The target is the phage transcriptional regulator AlpA from Caballeronia.

Target sequence: MGNTKESSAAVLPALMRLPEVEAVTRKRKGAIYLAMSQGTFPKPVRIGGRAVAWKGSSIQAWIDGLEGA

Starting minibinder sequence: SARARRKELRETLELMIIMIDQEKDVDTLATLSAGLLKQVDAMSPEDAAPQAGSLAKVIANQGSRDRKVLIKFTKALEKIMIAVLELQTKKDNQ

In silico complex, binder last:
Amino acid sequence: MGNTKESSAAVLPALMRLPEVEAVTRKRKGAIYLAMSQGTFPKPVRIGGRAVAWKGSSIQAWIDGLEGA
Amino acid sequence: SARARRKELRETLELMIIMIDQEKDVDTLATLSAGLLKQVDAMSPEDAAPQAGSLAKVIANQGSRDRKVLIKFTKALEKIMIAVLELQTKKDNQ
């Protein structure tokens, strides 16, 4: 029970577009944008001209940080 | 480091302007405008000033659709422009 370093119910995509981030985090896009501006949510990367996406590893790290203890 | 943090803040502002330019939903734009004000307020004028032109263009495009959104974005631009003018005034008075 204490060995959970390799257990993952789901592997997040390497790059996640906004709809995927909304679904995984249960944040609406407005809340995501606000949290980014406050420094409490990971920032996306530019993946093309006007296209942005979040690294799945960054979203996972944010999720992991939600554990209270 | 402080240099890395300043770079991160500049990149965040640039990304927010891109996302605002592409957003069409008024309620989302209202939230983005509040976040933009907070972002600009957290930055030094020298770091925010390069985005003044890009922000002004986005404000013009969005302002044709919703004036409440226009007002919030214009306040963010005003903060940047006032800071730029104050820096230029200090240089001119030396």

All structures, and every gain, loss or tie in binding described here, are computed rather than measured.

The first mutant changes T to I at position 31, in the binder's second helix. Its predicted binding is better than that of the starting design. The start has no reliable placement on the target, whereas the mutant docks with I31 against target G30 and L34. An aliphatic side chain probably suits this nonpolar patch better than a hydroxyl. I31 is carried forward.

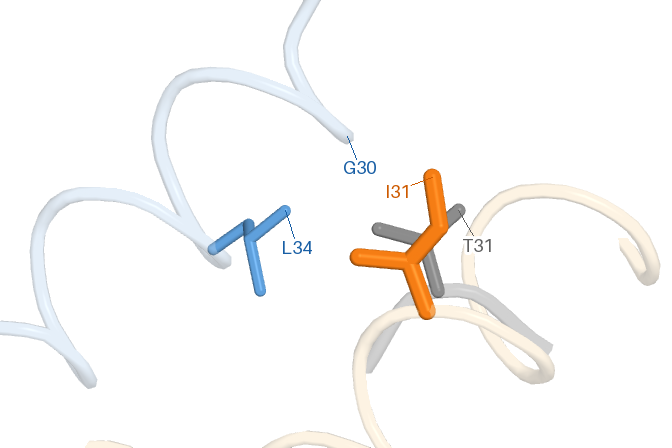
Position 31 changes from T (old side chain, gray) to I (new, orange) beside target G30 and L34 (blue). These views use one predicted model apiece and draw its polar contacts as dashes; only those that persist from model to model count as bonds in the text.

In the mutant with Q to N at position 22, I to E at 31, G to N at 35 and E to A at 46, the predicted hold on the target is weaker. The binder no longer docks convincingly. Previously, its Q22 hydrogen-bonds to the backbone of target R50, G35 grazes target S37, and E46 has no stable contact. A charge replacing I31 against target G30 and L34 is a plausible cause, though it is not tested alone. The set is dropped.

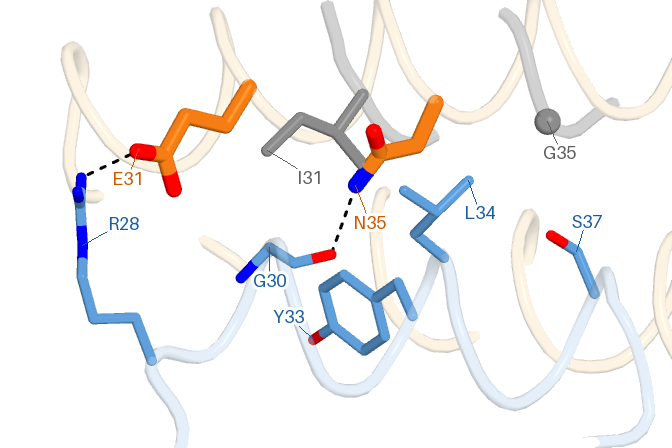
I to E at position 31 and G to N at 35, with target R28, G30, Y33, L34 and S37.

With E to D at position 8, M to L at 16, K to R at 38 and S to I at 64, the modelled complex seems more tightly bound. In the first helix, D8 forms a salt bridge with target K43, which E8 only brushes, while L16 gives up the contact of M16 with target S37. In the second helix, R38 gains a hydrogen bond to the S37 backbone. Loop position 64 has no lasting contact either way. The salt bridge may contribute, but the effects cannot be separated. All four substitutions are kept.

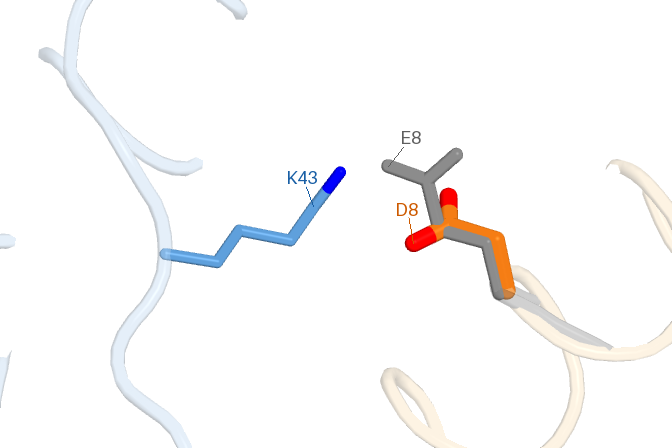
E to D at position 8 near target K43, with the old binder superimposed on the new pose.

The next mutant reverts R to K at position 38 and is predicted to bind about as strongly as the best design so far. Both side chains hydrogen-bond to the backbone of target S37, which suggests that arginine is not essential to the preceding gain. R38 stays.

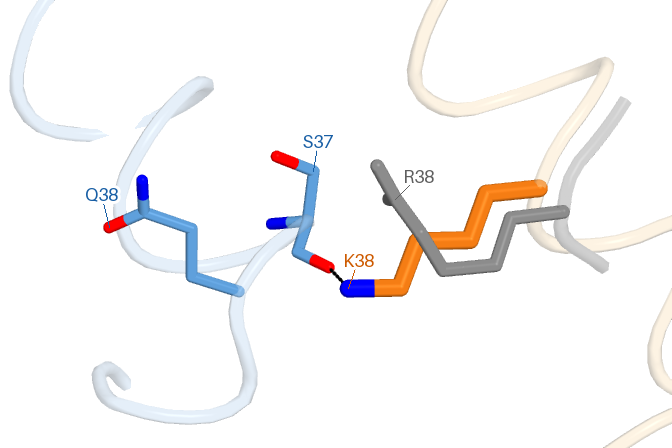
R to K at position 38, with target S37 and Q38.

Changing M to W at position 19, in the first helix, severely undermines the predicted interaction. M19 lies against target Y33 and M36, but with W19 no dependable complex emerges. The rigid indole is probably too bulky for this space, and it is discarded.

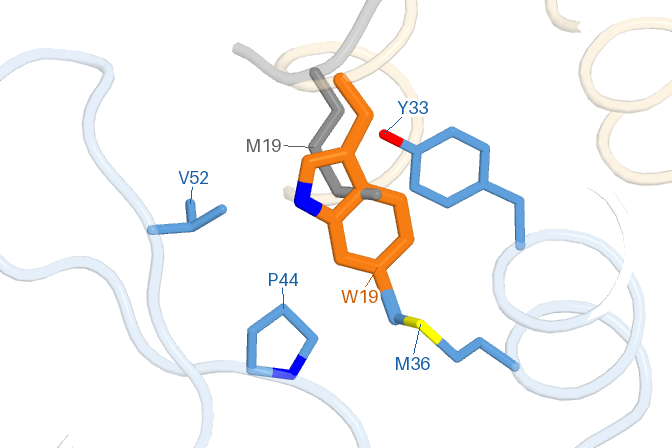
M to W at position 19, with target Y33, M36, P44 and V52.

For T to S at position 12 together with E to S at 23, the predicted binding outlook is negative. Binder T12, in the first helix, rests against target K43, and E23, in the following loop, forms a salt bridge with target K29. The serines remove a methyl group and a charge, and the binder's placement becomes uncertain. Either loss could matter, and neither substitution is kept.

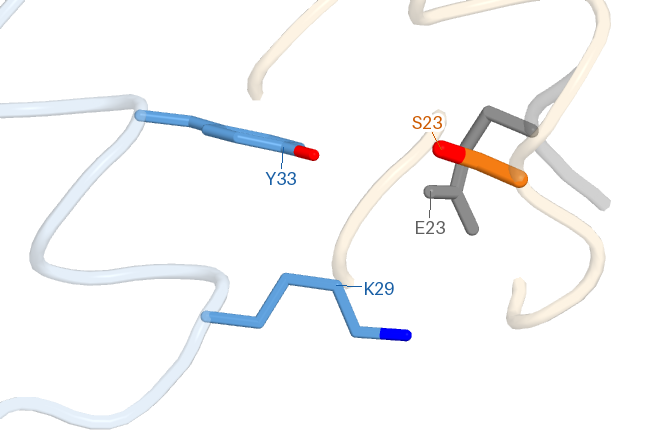
E to S at position 23, with target K29 and Y33.

After L to R at position 15, I to L at 18, L to V at 32 and R to Q at 38, predicted binding is far worse than that of the best design so far. No credible docking remains. All four original residues touch the target: L15 at P44, R46 and V52, I18 at R46 and R50, L32 at Y33, and R38 at the S37 backbone. Arginine at 15 seems especially ill-suited to a nonpolar patch bordered by positive charges, but it is not isolated. The set is rejected.

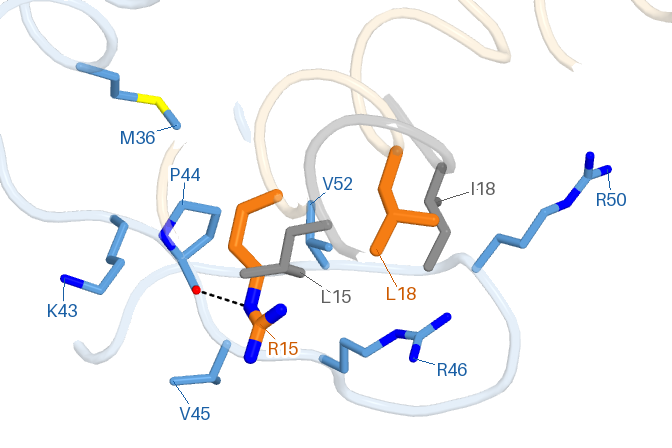
L to R at position 15 and I to L at 18, with target M36, K43 to R46, R50 and V52.

In the mutant with L to W at position 15 and L to G at 32, the computed hold is much weaker. The binder again lacks a well-defined position. Tryptophan may crowd the site that L15 occupies by target P44, R46 and V52, while glycine removes the side chain touching target Y33 and may loosen the second helix. Both leucines stay.

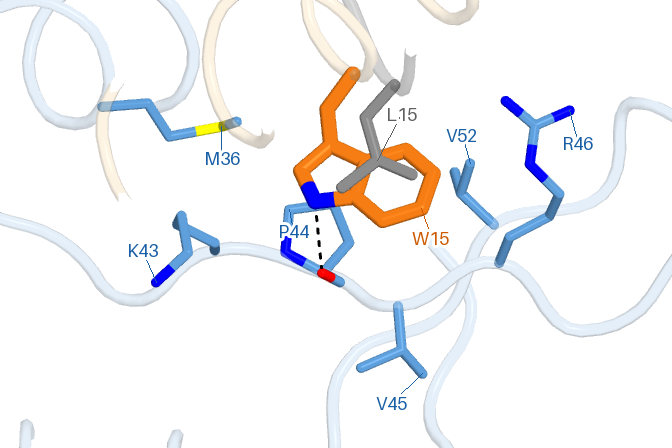
L to W at position 15, with target M36, K43 to R46 and V52.

With D to H at position 21, E to Q at 23, T to I at 28 and R to Q at 38, the modelled complex seems far more loosely bound. Its arrangement is no longer reliable. The substitutions remove the acids that pair binder D21 with target R50 and E23 with target K29. They also replace T28, which meets target K29 and Y33 from the second helix, and the R38 donor to target S37. Lost charge pairing is a reasonable, unproven explanation. None is retained.

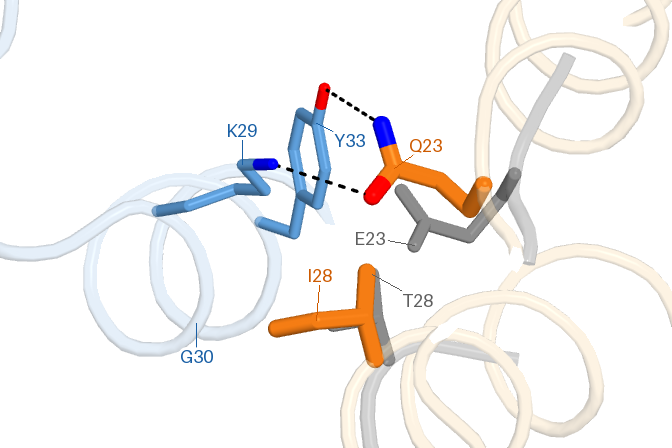
T to I at position 28 and E to Q at 23, with target K29, G30 and Y33.

The mutant with M to P at position 19 is predicted to bind more strongly than the best design so far. P19 keeps the contact with target Y33 but not M36. Binder L16 now reaches target S37, and Q22 loses its hydrogen bond to the target R50 backbone. Proline often disrupts helices, but here its compact ring may let the helix settle differently, consistent with the poor result for tryptophan. P19 is carried forward.

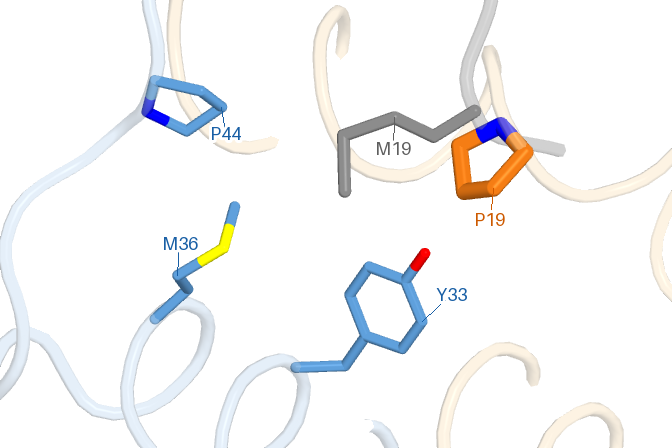
M to P at position 19, with target Y33, M36 and P44.

Changing L to F at position 15 and Q to I at 22 leaves the predicted interaction essentially undisturbed. L15 now touches target K43 and P44, and F15 extends this to V45 and V52. However, I22 loses the faint contact of Q22 with target R50, and binder I18 also leaves R50. These effects may cancel. The pair is not adopted.

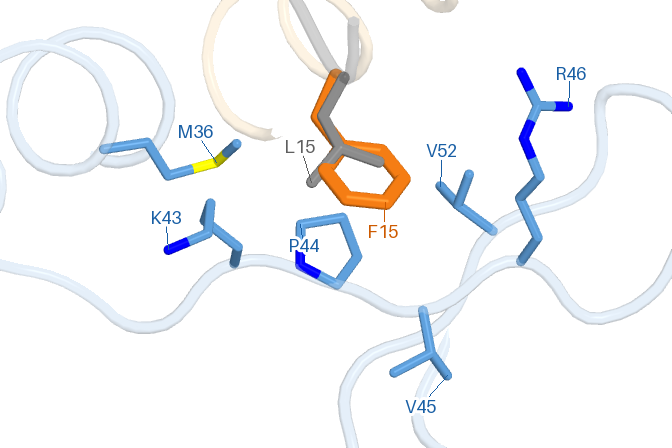
L to F at position 15, with target M36, K43 to R46 and V52.

For L to F at position 15 combined with Q to N at 62, the predicted binding outlook is positive. F15 again spreads across target K43, P44, V45 and V52, and binder I18 again leaves target R50. Position 62, in the third helix, has no persistent contact before or after. The phenyl ring plausibly fills its site well, but the contacts do not settle whether keeping Q22 or adding N62 separates this mutant from the last. Both substitutions are kept.

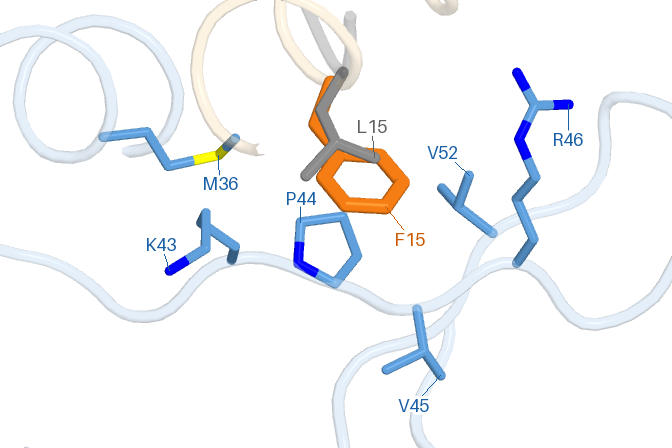
L to F at position 15, shown among target M36, K43 to R46 and V52.

After Q to L at position 39, in the second helix, predicted binding is better than that of the best design so far. Both residues only skim target S37, but binder L16 gains a contact with target M36. The benefit may therefore be indirect, through a small shift in helix packing. L39 is carried forward.

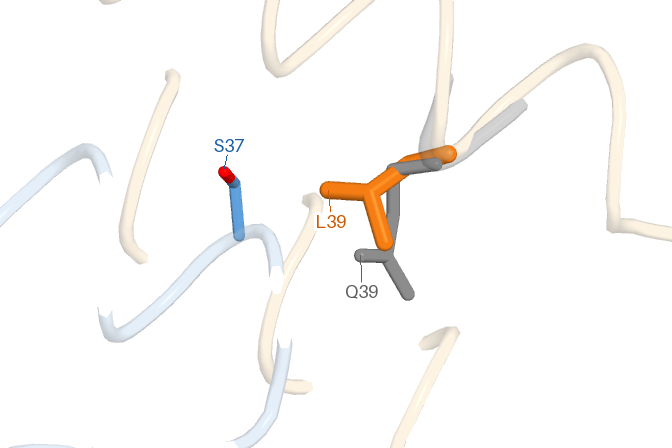
Q to L at position 39, with target S37.

In the mutant with I to D at position 18, the predicted hold is much weaker. I18 lies against target R46 and V52, whereas D18 forms salt bridges with R46 and R50. Binder T12, R38 and L39 gain packing with target M36, Q38 and S37, respectively, but L16 loses M36 and S37. The new contacts apparently do not repay the lost nonpolar packing and the cost of stripping water from a carboxylate. I18 stays.

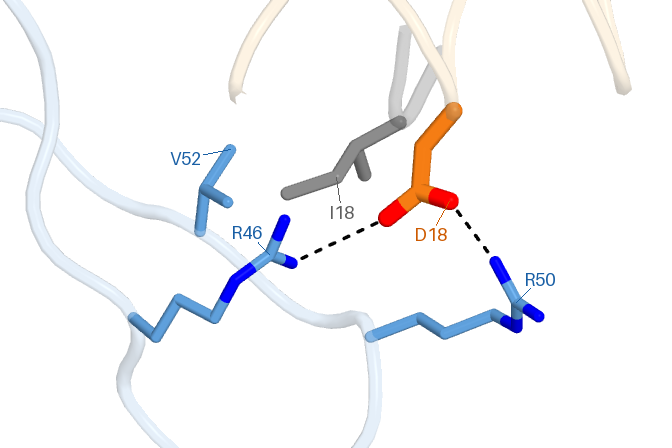
I to D at position 18, with target R46, R50 and V52.

With F to Y at position 15, L to V at 16, Q to R at 22 and L to A at 32, the modelled complex seems far more loosely bound. No trustworthy placement is found. Tyrosine adds a hydroxyl at the largely nonpolar F15 site, valine shortens the side chain spanning target Y33, M36 and S37, and alanine trims another Y33 contact. Q22 has no stable contact to lose, although arginine adds positive charge near a basic surface. Any of these could contribute, and all are dropped.

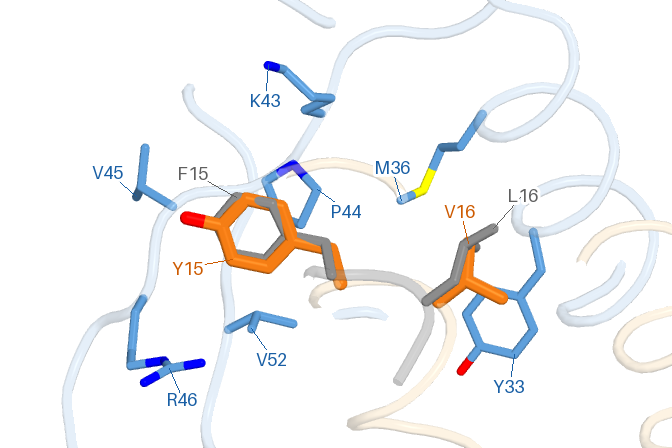
F to Y at position 15 and L to V at 16, with target Y33, M36, K43 to R46 and V52.

The mutant with E to Y at position 23 is predicted to bind less strongly than the best design so far. Y23 trades the salt bridge with target K29 for packing against K29 and Y33 and a hydrogen bond to Y33. Binder D25 takes over the K29 pairing, while L16 loses target M36. The ring may shift the binder unfavorably despite its added contacts. E23 stays.

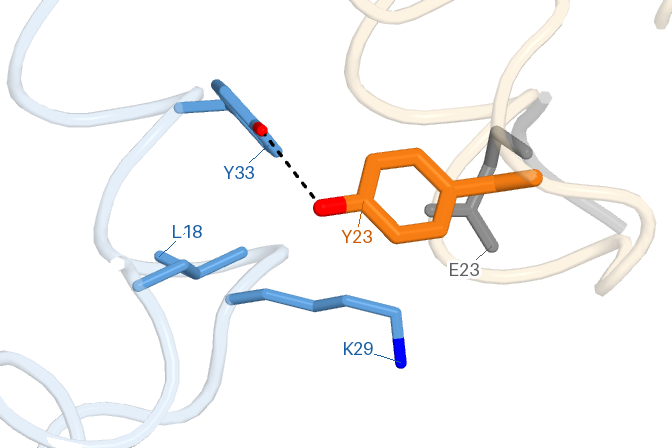
E to Y at position 23, with target L18, K29 and Y33.

Changing S to D at position 54, in the third helix, leaves the predicted interaction about the same. Neither residue engages the target consistently, so the added charge presumably has little effect. S54 stays.

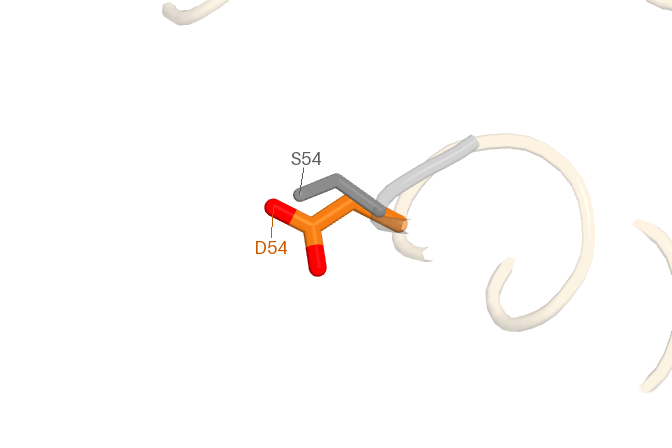
S to D at position 54, with no target residue close enough to draw.

For F to L at position 73, in the fourth helix, the predicted binding outlook is neutral. Neither side chain has a lasting target contact, and binder L16 loses its contact with target Y33 at no evident cost. F73 stays.

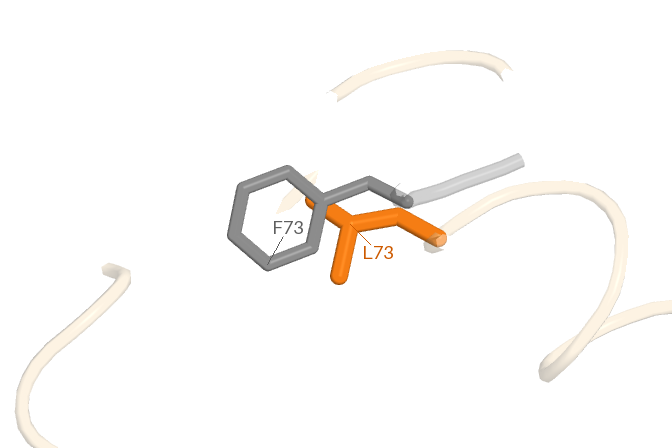
F to L at position 73, with no target residue near enough to show.

The best design overall is the mutant that introduces L39. It also carries D8, F15, L16, P19, I31, R38, N62 and I64. It has a confidently modelled interface and is predicted to bind far better than the start.

Final sequence: SARARRKDLRETLEFLIIPIDQEKDVDTLAILSAGLLRLVDAMSPEDAAPQAGSLAKVIANNGIRDRKVLIKFTKALEKIMIAVLELQTKKDNQ

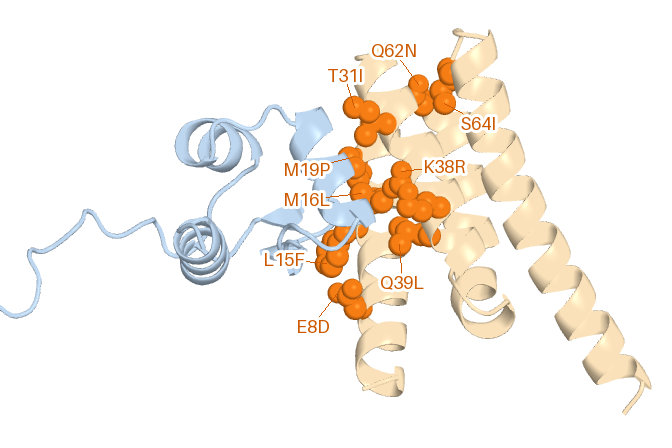
The final complex, with the target pale blue, the binder pale orange and side chains that differ from the start as orange spheres.

The predictions favor a nonpolar center supplied by the binder's first two helices. Binder F15 covers target K43, P44, V45 and V52, with aliphatic I18 alongside at R46 and V52. Target Y33 is surrounded by binder L16, P19, T28, I31 and L32, with L16 also reaching M36 and S37, and I31 reaching G30 and L34. Position 19 does best with compact proline among the residues tried, and leucine is preferred to glutamine at 39.

Around this center, the favored design sets acids against the target's basic residues: binder D8 and E11 at K43, D21 at R50 and E23 at K29. Either R or K at binder position 38 can donate a hydrogen bond to target S37. The predictions argue against tryptophan at 19, aspartate at 18 and tyrosine at 23, even though the last two add polar contacts. Less certainly, because they appear only in combinations, they disfavor charge at 15 or 31, tryptophan or tyrosine at 15, smaller residues at 32, and removal of the acids at 21 and 23.